User: What is the target, and where does the binder sit?

Model: The target is the bacterial UPF0102 protein CL633_03490. The binder, a nanobody, is modelled against a helix and the neighbouring loops and strands.

User: Here is the target: MKTIKKQFGDLGEQIAQKYLKKNKYQILEQNFQKPWGEIDIIAKLGNDIIFIEVKTKSAGISDEYGLPEEEVNYWKQKKLIRTAETYLMEKDFSENVNWQIDVIAILLYWQTRKAKLRHLKNAVY

And here is the starting nanobody: QLQLVESGGGLVQAGGSMRLSCAASRNTATYVMGWHRQAPGKQRELVAKILYGVTKYADSVKGRFTISRDNTKNTVYLQMNSLKVEDTAVYYCAAASYRLKVEYWGQGTQVTVSS

Co-folded model of the target and the binder:
């Protein structure tokens, strides 16, 4: 049985995937997990490999701050970078492959069934 | 700050085996550790790298070389089997801390494979 947080996370990832497909990203893999970290979505845009962290928050009608916590703290950044590198090594990508880590922040307005999305490109560095 | 010291190089006959060691001055668990080599007149090239338990090898050494690490000793190893004259090079231990860019290099150890 899924928790309420798990249900929101799943909806956020579905919204992110729809957004990515509309913007010509090819989704390569979802929920890439290792004991040392995880990546929500891995996509290709042209010759670039894009690792995507999806951050989802729910909000009531009165939430007016938008998407304030799109940034990833230092420890989460290190984990994301190492997990992305693991993927590249496992899949035997060229040492010269272009890749970046993006954040897609999603704020769900549960009562109105609306969502706000912000795509922060190359946000983990 | 991070010092890498290679050992185990030398002269070996083609078809033989050799094991290189790289001792690090401190914990390297969060680094991508690896071995690169440079033959005379050629560019330095990746041989093998390891991050946690995940490994990657250059096509020219797959099936013959094995990289491993012992985090309790801060040491990375390169087991080289079925050596060829083409493997002759200076071998460098490397630590990459960011986006697979090597940040620290060892001084190198010569491996010479004679026919």
């Amino acid at each position: 049985m899924k928790t309420i947080k798990k249900q929101f996370g799943d909806l956020g990832e579905q919204i992110a995937q729809k957004y990515l497909k509309k913007n010509k990203y090819q989704i390569l893999e979802q929920n890439f997990q290792k004991p040392w970290g995880e990546i929500d979505i891995i996509a290709k845009l042209g010759n670039d490999i894009i690792f995507i962290e999806v951050k989802t928050k729910s909000a009531g009608i009165s939430d007016e701050y938008g998407l304030p916590e799109e940034e990833v703290n230092y420890w989460k950044q290190k984990k994301l970078i190492r997990t992305a590198e693991t993927y590249l090594m496992e899949k035997d990508f060229s040492e010269n492959v272009n890749w970046q880590i993006d954040v897609i922040a999603i704020l769900l307005y549960w009562q109105t069934r609306k969502a706000k999305l912000r795509h922060l490109k190359n946000a983990v560095y | 700050q991070l010092q890498l010291v290679e050992s185990g190089g030398g002269l070996v006959q083609a078809g033989g085996s050799m094991r290189l060691s790289c001792a690090a001055s401190r914990n390297t668990a969060t680094y991508v550790m690896g071995w690169h080599r440079q033959a005379p007149g050629k560019q330095r090239e990746l041989v093998a790298k390891i991050l946690y338990g995940v490994t990657k090898y250059a096509d020219s050494v797959k099936g013959r070389f094995t990289i491993s690490r012992d985090n309790t000793k801060n040491t990375v190893y390169l087991q080289m089997n079925s050596l060829k004259v083409e493997d002759t090079a200076v071998y460098y231990c490397a630590a990459a801390s960011y986006r697979l860019k090597v940040e620290y290099w060892g001084q190198g150890t010569q491996v010479t494979v004679s026919s």

How are the mutants compared?

Model: Each is built on and compared with the template, the best design so far. Structures and binding effects alike are computed by a model, not measured. Numbering runs sequentially along each chain, without an antibody scheme.

User: What does Tyr52Trp do?

Model: Tyr52, in CDR2, rests against the target's Trp36 and Arg82. Tryptophan is predicted to diminish binding greatly, and no reliable pose emerges. The larger ring may not fit this space.

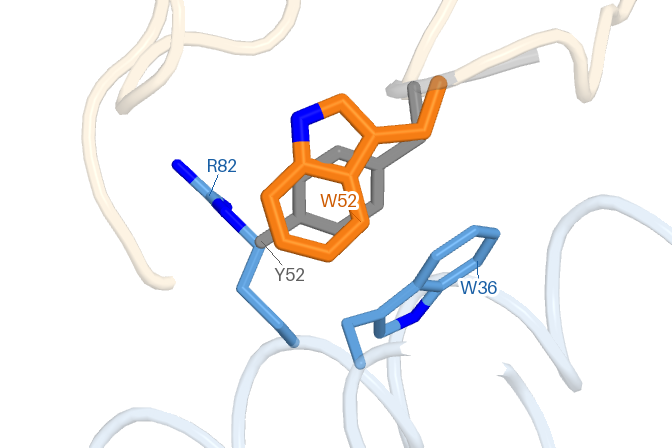
Tyr52Trp beside target Trp36 and Arg82, with the old side chain gray, the new one orange and target residues blue. Here and below, any dashes link polar atoms that lie close in one sampled model; only those that persist from model to model count as bonds in the text.

User: How about Leu51Asp with Tyr52Val?

Model: Leu51, beside that tyrosine, contacts the target's Arg82 and Met89. The pair is predicted to diminish binding sharply, leaving the placement uncertain. Burying a charge and removing a ring could both contribute.

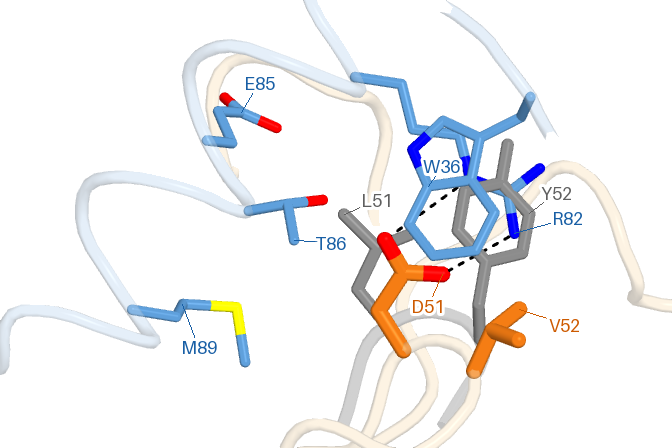
Leu51Asp and Tyr52Val near target Trp36, Arg82 and Met89.

User: And Val32Arg with Tyr52Phe?

Model: Val32, in CDR1, grazes the target's Arg82 and Glu85, while Tyr52 meets Trp36 and Arg82. Predicted binding is greatly diminished, with no dependable pose. The new arginine might repel target Arg82, or the lost hydroxyl might matter.

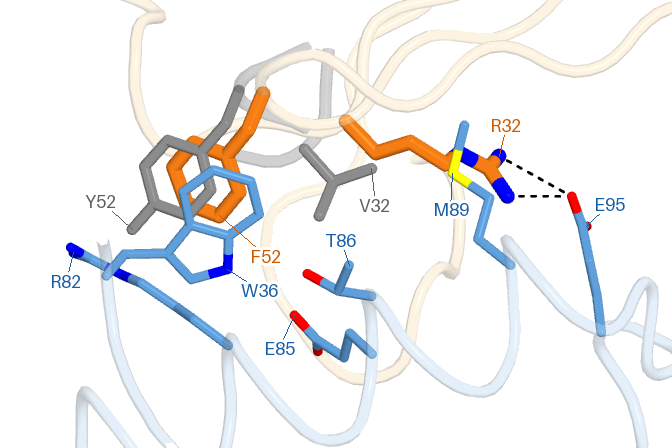
Val32Arg and Tyr52Phe near target Trp36, Arg82 and Glu85.

User: What if Val32Arg comes with Val54Tyr?

Model: Val54, in CDR2, nestles among the target's Trp36, Thr86, Met89 and Glu90. This mutant is also predicted to diminish binding greatly and cannot be placed reliably. Replacing two compact valines with large residues may crowd the interface.

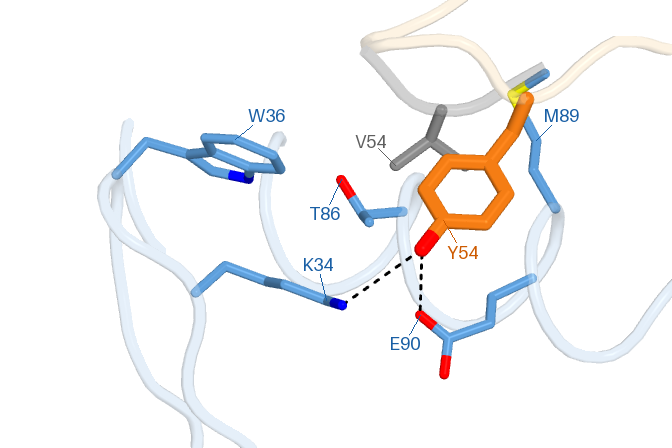
Val54Tyr among target Trp36, Thr86, Met89 and Glu90.

User: What happens with Lys49Leu?

Model: Lys49, in CDR2, lies against the target's Met89 and forms a salt bridge with its Glu95. Leucine is predicted to boost binding greatly, and this mutant becomes the template. Leu49 only brushes Met89, while the binder's Lys56 gains packing there and loses its own bridge to Glu95. Perhaps stripping water from Lys49 beside a nonpolar methionine costs more than its salt bridge repays.

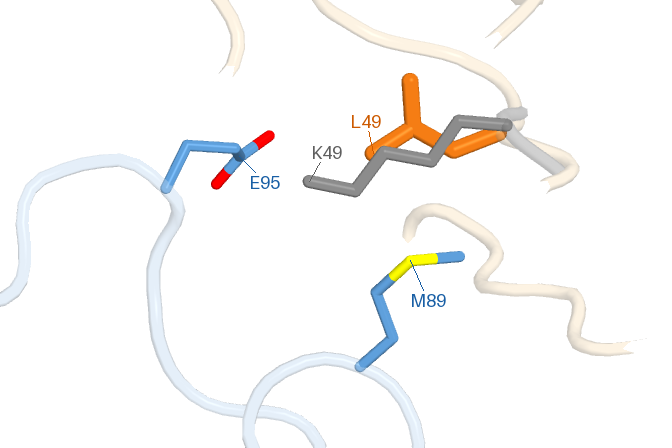
Lys49Leu beside target Met89 and Glu95.

User: On that template, what about Ala96Leu with Glu103Arg?

Model: Both are in CDR3. Ala96 skims the target's Arg82, and Glu103 has no lasting contact. Together they are predicted to diminish binding. Neither new side chain adds a contact, though the binder's Leu100 gains a backbone hydrogen bond to target Glu85. The contacts do not explain the decline.

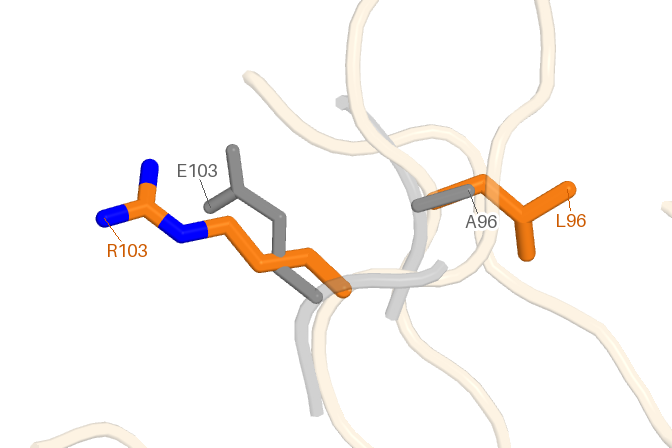
Ala96Leu and Glu103Arg, with no target residue close enough to draw.

User: What does Thr30Trp do in CDR1?

Model: Thr30 hydrogen-bonds through its backbone to the target's Arg82. The mutation is predicted to diminish binding. That bond survives and the binder's Arg99 gains contact with target Tyr125, so the cause is unclear.

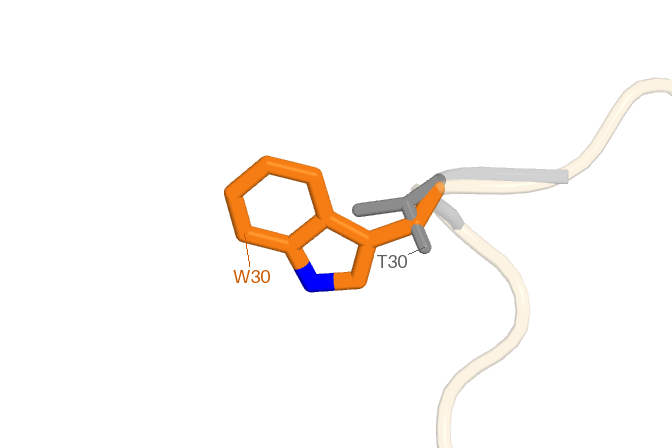
Thr30Trp, with no target residue within drawing range.

User: And Tyr52Phe with Ser97Asp?

Model: Tyr52 leans on the target's Trp36 and Arg82, and Ser97, in CDR3, lightly touches its Arg82 and Glu85. Binding is predicted to diminish steeply, with no trustworthy pose. Aspartate might repel Glu85, but its effect cannot be separated from the missing tyrosine hydroxyl.

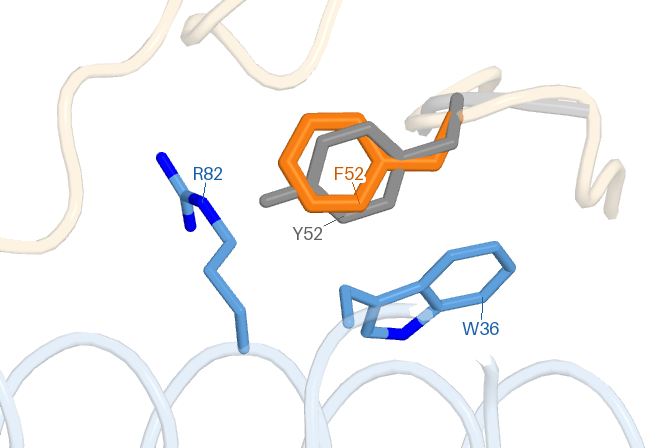
Tyr52Phe laid onto the template's pose, beside target Trp36 and Arg82.

User: How do Ala96Val and Tyr98Phe fare?

Model: Ala96 just reaches the target's Arg82, while Tyr98, also in CDR3, now lies against its Lys78, Ile81 and Arg82. The pair is predicted to diminish binding greatly. Both positions keep their contacts, but the binder's Tyr52 loses its packing on Arg82. A branched valine or the absent hydroxyl may disturb how the loops sit.

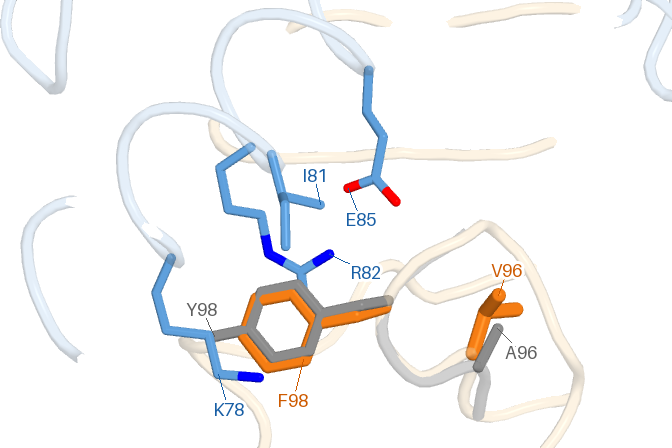
Ala96Val and Tyr98Phe near target Lys78, Ile81 and Arg82.

User: What about Val102Ala?

Model: Val102, in CDR3, makes no persistent target contact. Trimming it is predicted to diminish binding. Ala102 stays out of contact, but the binder's Tyr98 leaves target Lys78, Ile81 and Arg82 for Tyr125. Binder Ser97 and Leu100 gain backbone hydrogen bonds, apparently too little compensation. The valine may help shape the loop.

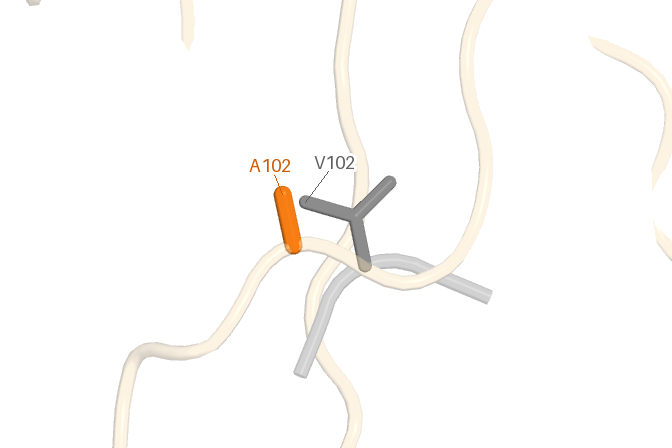
Val102Ala, with no target residue near enough to show.

User: And Leu51Phe with Val54Ala?

Model: Leu51 meets the target's Arg82 and Met89, and Val54 its Trp36, Thr86 and Met89. Predicted binding diminishes. Phe51 trades Met89 for Trp36, and Ala54 makes only glancing contacts. Target Arg82 gains the binder's Val32 but loses its Tyr52. Poorer coverage of Met89 is a plausible cause.

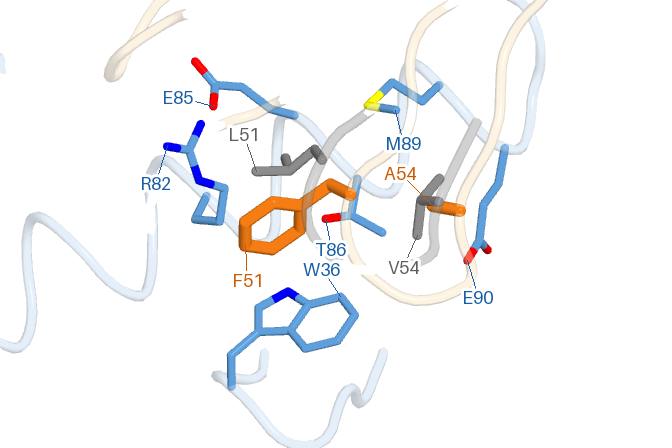
Leu51Phe and Val54Ala near target Trp36, Arg82, Thr86 and Met89.

User: What does Tyr52Gln do?

Model: It replaces the ring lying against the target's Trp36 and Arg82, and is predicted to diminish binding. Gln52 retains only Trp36, suggesting that tyrosine has a better shape for spanning both.

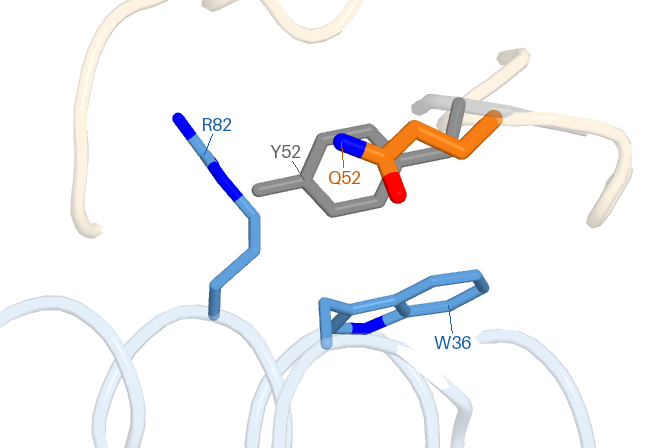
Tyr52Gln beside target Trp36 and Arg82.

User: How about Tyr52Trp with Arg99Val?

Model: Tyr52 has those same two partners. Arg99, in CDR3, rests on the target's Trp99, hydrogen-bonds to the backbone of its Val124, and uses its own backbone to bond with Glu85. This mutant is predicted to diminish binding severely and has no convincing pose. Tryptophan at 52 is already disfavored in the starting design, and shortening Arg99 may add to the cost.

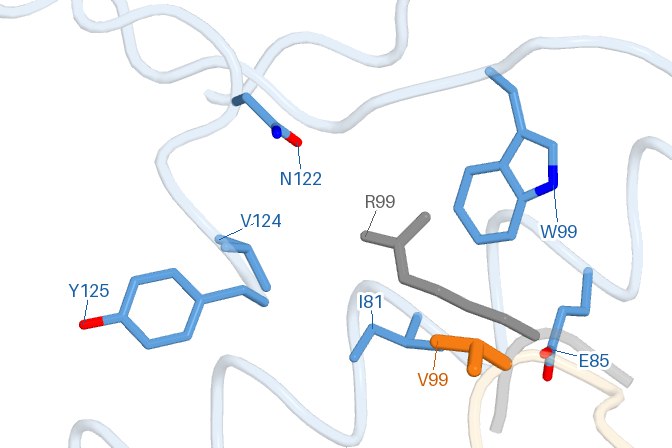
Arg99Val laid onto the template's pose, near target Glu85, Trp99 and Val124.

User: And Ala96Tyr?

Model: Ala96 has only marginal contact with the target's Arg82. Tyrosine here is predicted to diminish binding. It adds no packing, and the binder's Tyr52 loses its hold on Arg82. Every mutant enlarging position 96 fares worse, suggesting little use for bulk there.

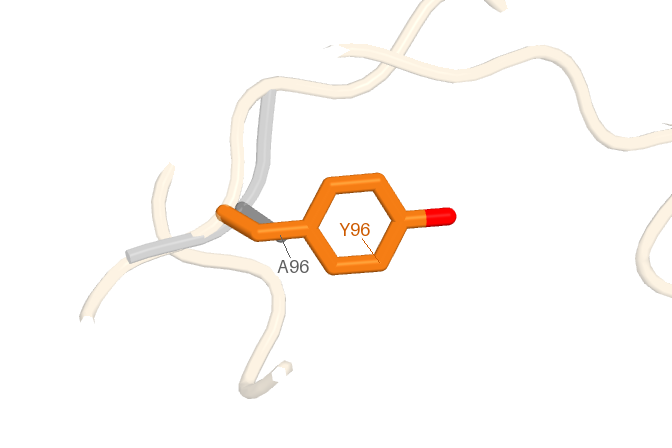
Ala96Tyr, with no target residue close enough to include.

User: What happens with Leu51Tyr and Tyr52Thr?

Model: The original pair covers the target's Trp36, Arg82 and Met89. Greatly diminished binding is predicted, without a settled pose. A ring at 51 apparently cannot stand in for one at 52, though either mutation could be responsible.

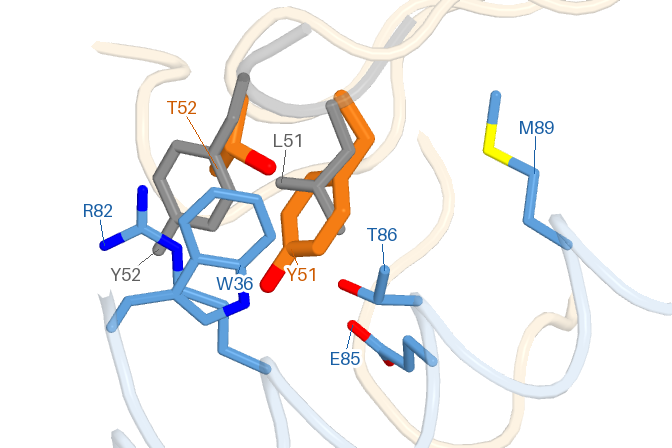
Leu51Tyr and Tyr52Thr near target Trp36, Arg82 and Met89.

User: What about Ser97Gly with Tyr98Gly?

Model: Ser97 grazes the target's Arg82 and Glu85, and Tyr98 covers its Lys78, Ile81 and Arg82. The glycines are predicted to diminish binding greatly. Both only skim the helix, although the binder's Leu100 gains packing and a backbone hydrogen bond with Glu85. Losing the ring and loosening the loop probably outweigh that gain.

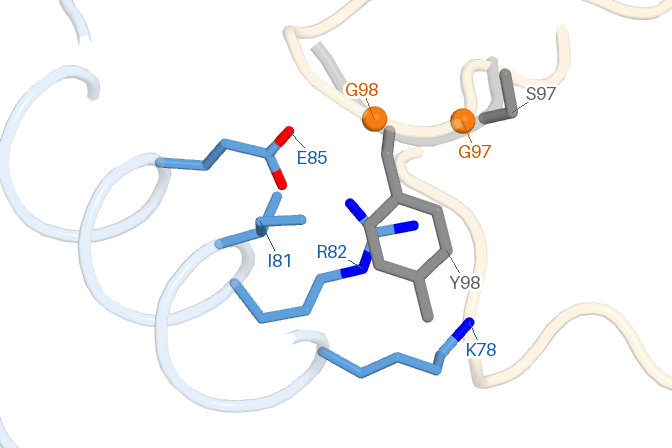
Ser97Gly and Tyr98Gly near target Lys78, Ile81, Arg82 and Glu85.

User: And Tyr52Phe with Arg99Ser?

Model: Tyr52 contacts the target's Trp36 and Arg82, and Arg99 its Glu85, Trp99 and Val124. Predicted binding diminishes sharply, and the placement is unresolved. Serine probably lacks arginine's reach. Every mutant containing Tyr52Phe fares badly, but each has a second mutation, so the hydroxyl's role remains uncertain.

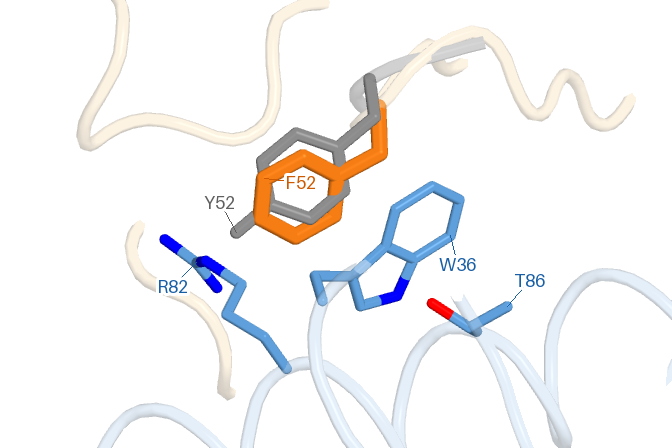
Tyr52Phe laid onto the template's pose, near target Trp36, Arg82 and Thr86.

User: What does Leu51Asp do alone?

Model: Leu51 sits against the target's Arg82 and Met89. Aspartate is predicted to diminish binding greatly, again with no reliable pose. Despite the positive arginine nearby, this position seems to need nonpolar packing more than an opposite charge.

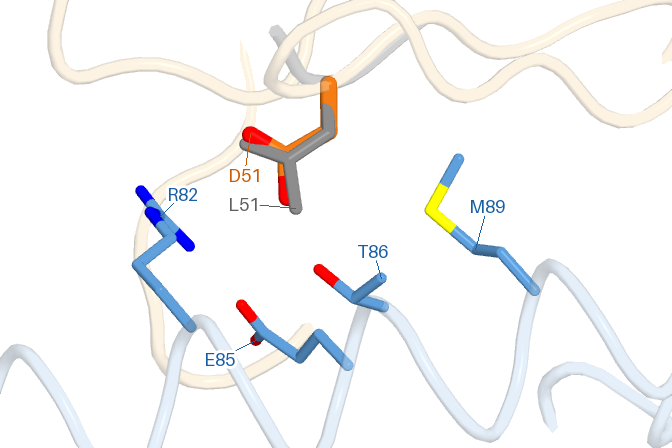
Leu51Asp laid onto the template's pose, near target Arg82, Glu85 and Met89.

User: How about Val102Ala with Glu103Arg?

Model: Neither original residue has a steady target contact. Together the mutations are predicted to boost binding, and this mutant becomes the template. The pose shifts: Arg103 packs against the target's Glu95 and forms a salt bridge with it, while Ala102 brushes it. The binder's Val32 and Leu49 now press on target Met89, and its Leu51 moves from Arg82 to Glu85. Binder Thr30 loses its bond to Arg82, and framework Leu46 its contact with Glu95.

Val102Ala alone is disfavored, as is Glu103Arg alongside Ala96Leu, so the two may cooperate, with alanine letting the loop rearrange and arginine securing it.

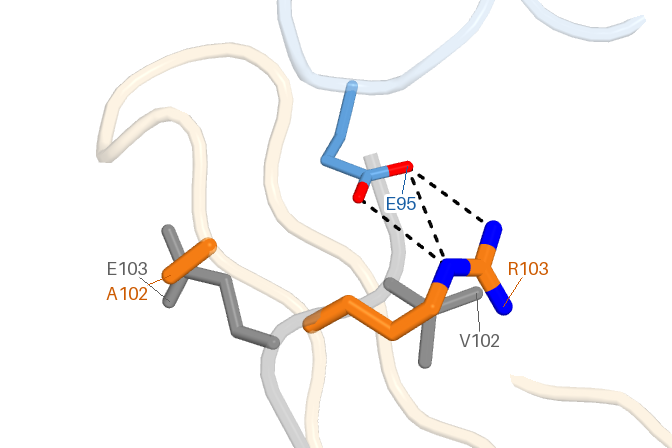
Val102Ala and Glu103Arg beside target Glu95, with the old binder laid onto the new pose.

User: Which design is best overall?

Model: The one carrying Lys49Leu, Val102Ala and Glu103Arg, which together are predicted to boost binding greatly over the start. Its sequence is: QLQLVESGGGLVQAGGSMRLSCAASRNTATYVMGWHRQAPGKQRELVALILYGVTKYADSVKGRFTISRDNTKNTVYLQMNSLKVEDTAVYYCAAASYRLKARYWGQGTQVTVSS

In its confidently modelled interface, the binder's Tyr98 occupies a new site lined by target residues including Leu88, Met89, Phe93 and Trp99, with hydrogen bonds to all four. Binder Tyr52 hydrogen-bonds to target Glu85, and binder Lys101 to the backbone of target Val97.

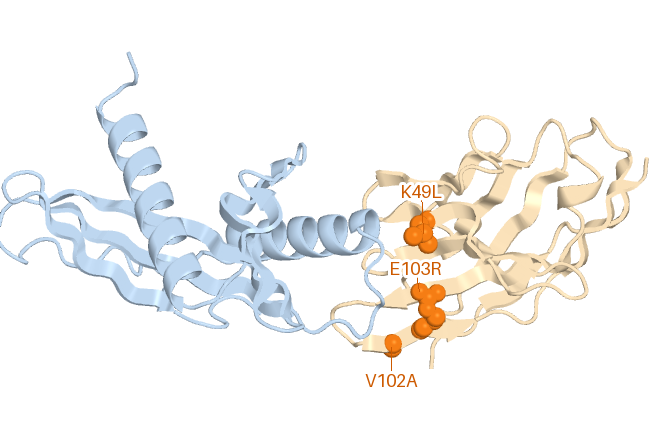
The whole final complex, with the target pale blue, the binder pale orange and side chains that differ from the start as orange spheres.

User: So what does this target want from a binder?

Model: The predictions favor aliphatic side chains at binder positions 32, 49, 51 and 54, surrounding the target's Met89, and tyrosine at 52 against its Trp36 and Arg82. In CDR3 they favor Tyr98 for packing and hydrogen bonds, the long Arg99 against target Trp99, and a small residue at 96. Positive charges suit the target's acidic loop, with binder Lys56 meeting Asp92 and binder Arg103, accompanied by Ala102, meeting Glu95.

They disfavor lysine at 49, aspartate at 51, replacing Tyr52, bulk at 30 or 96, and paired glycines at 97 and 98. Arginine at 32 and shorter residues at 99 also look unfavorable, though only double mutants support that.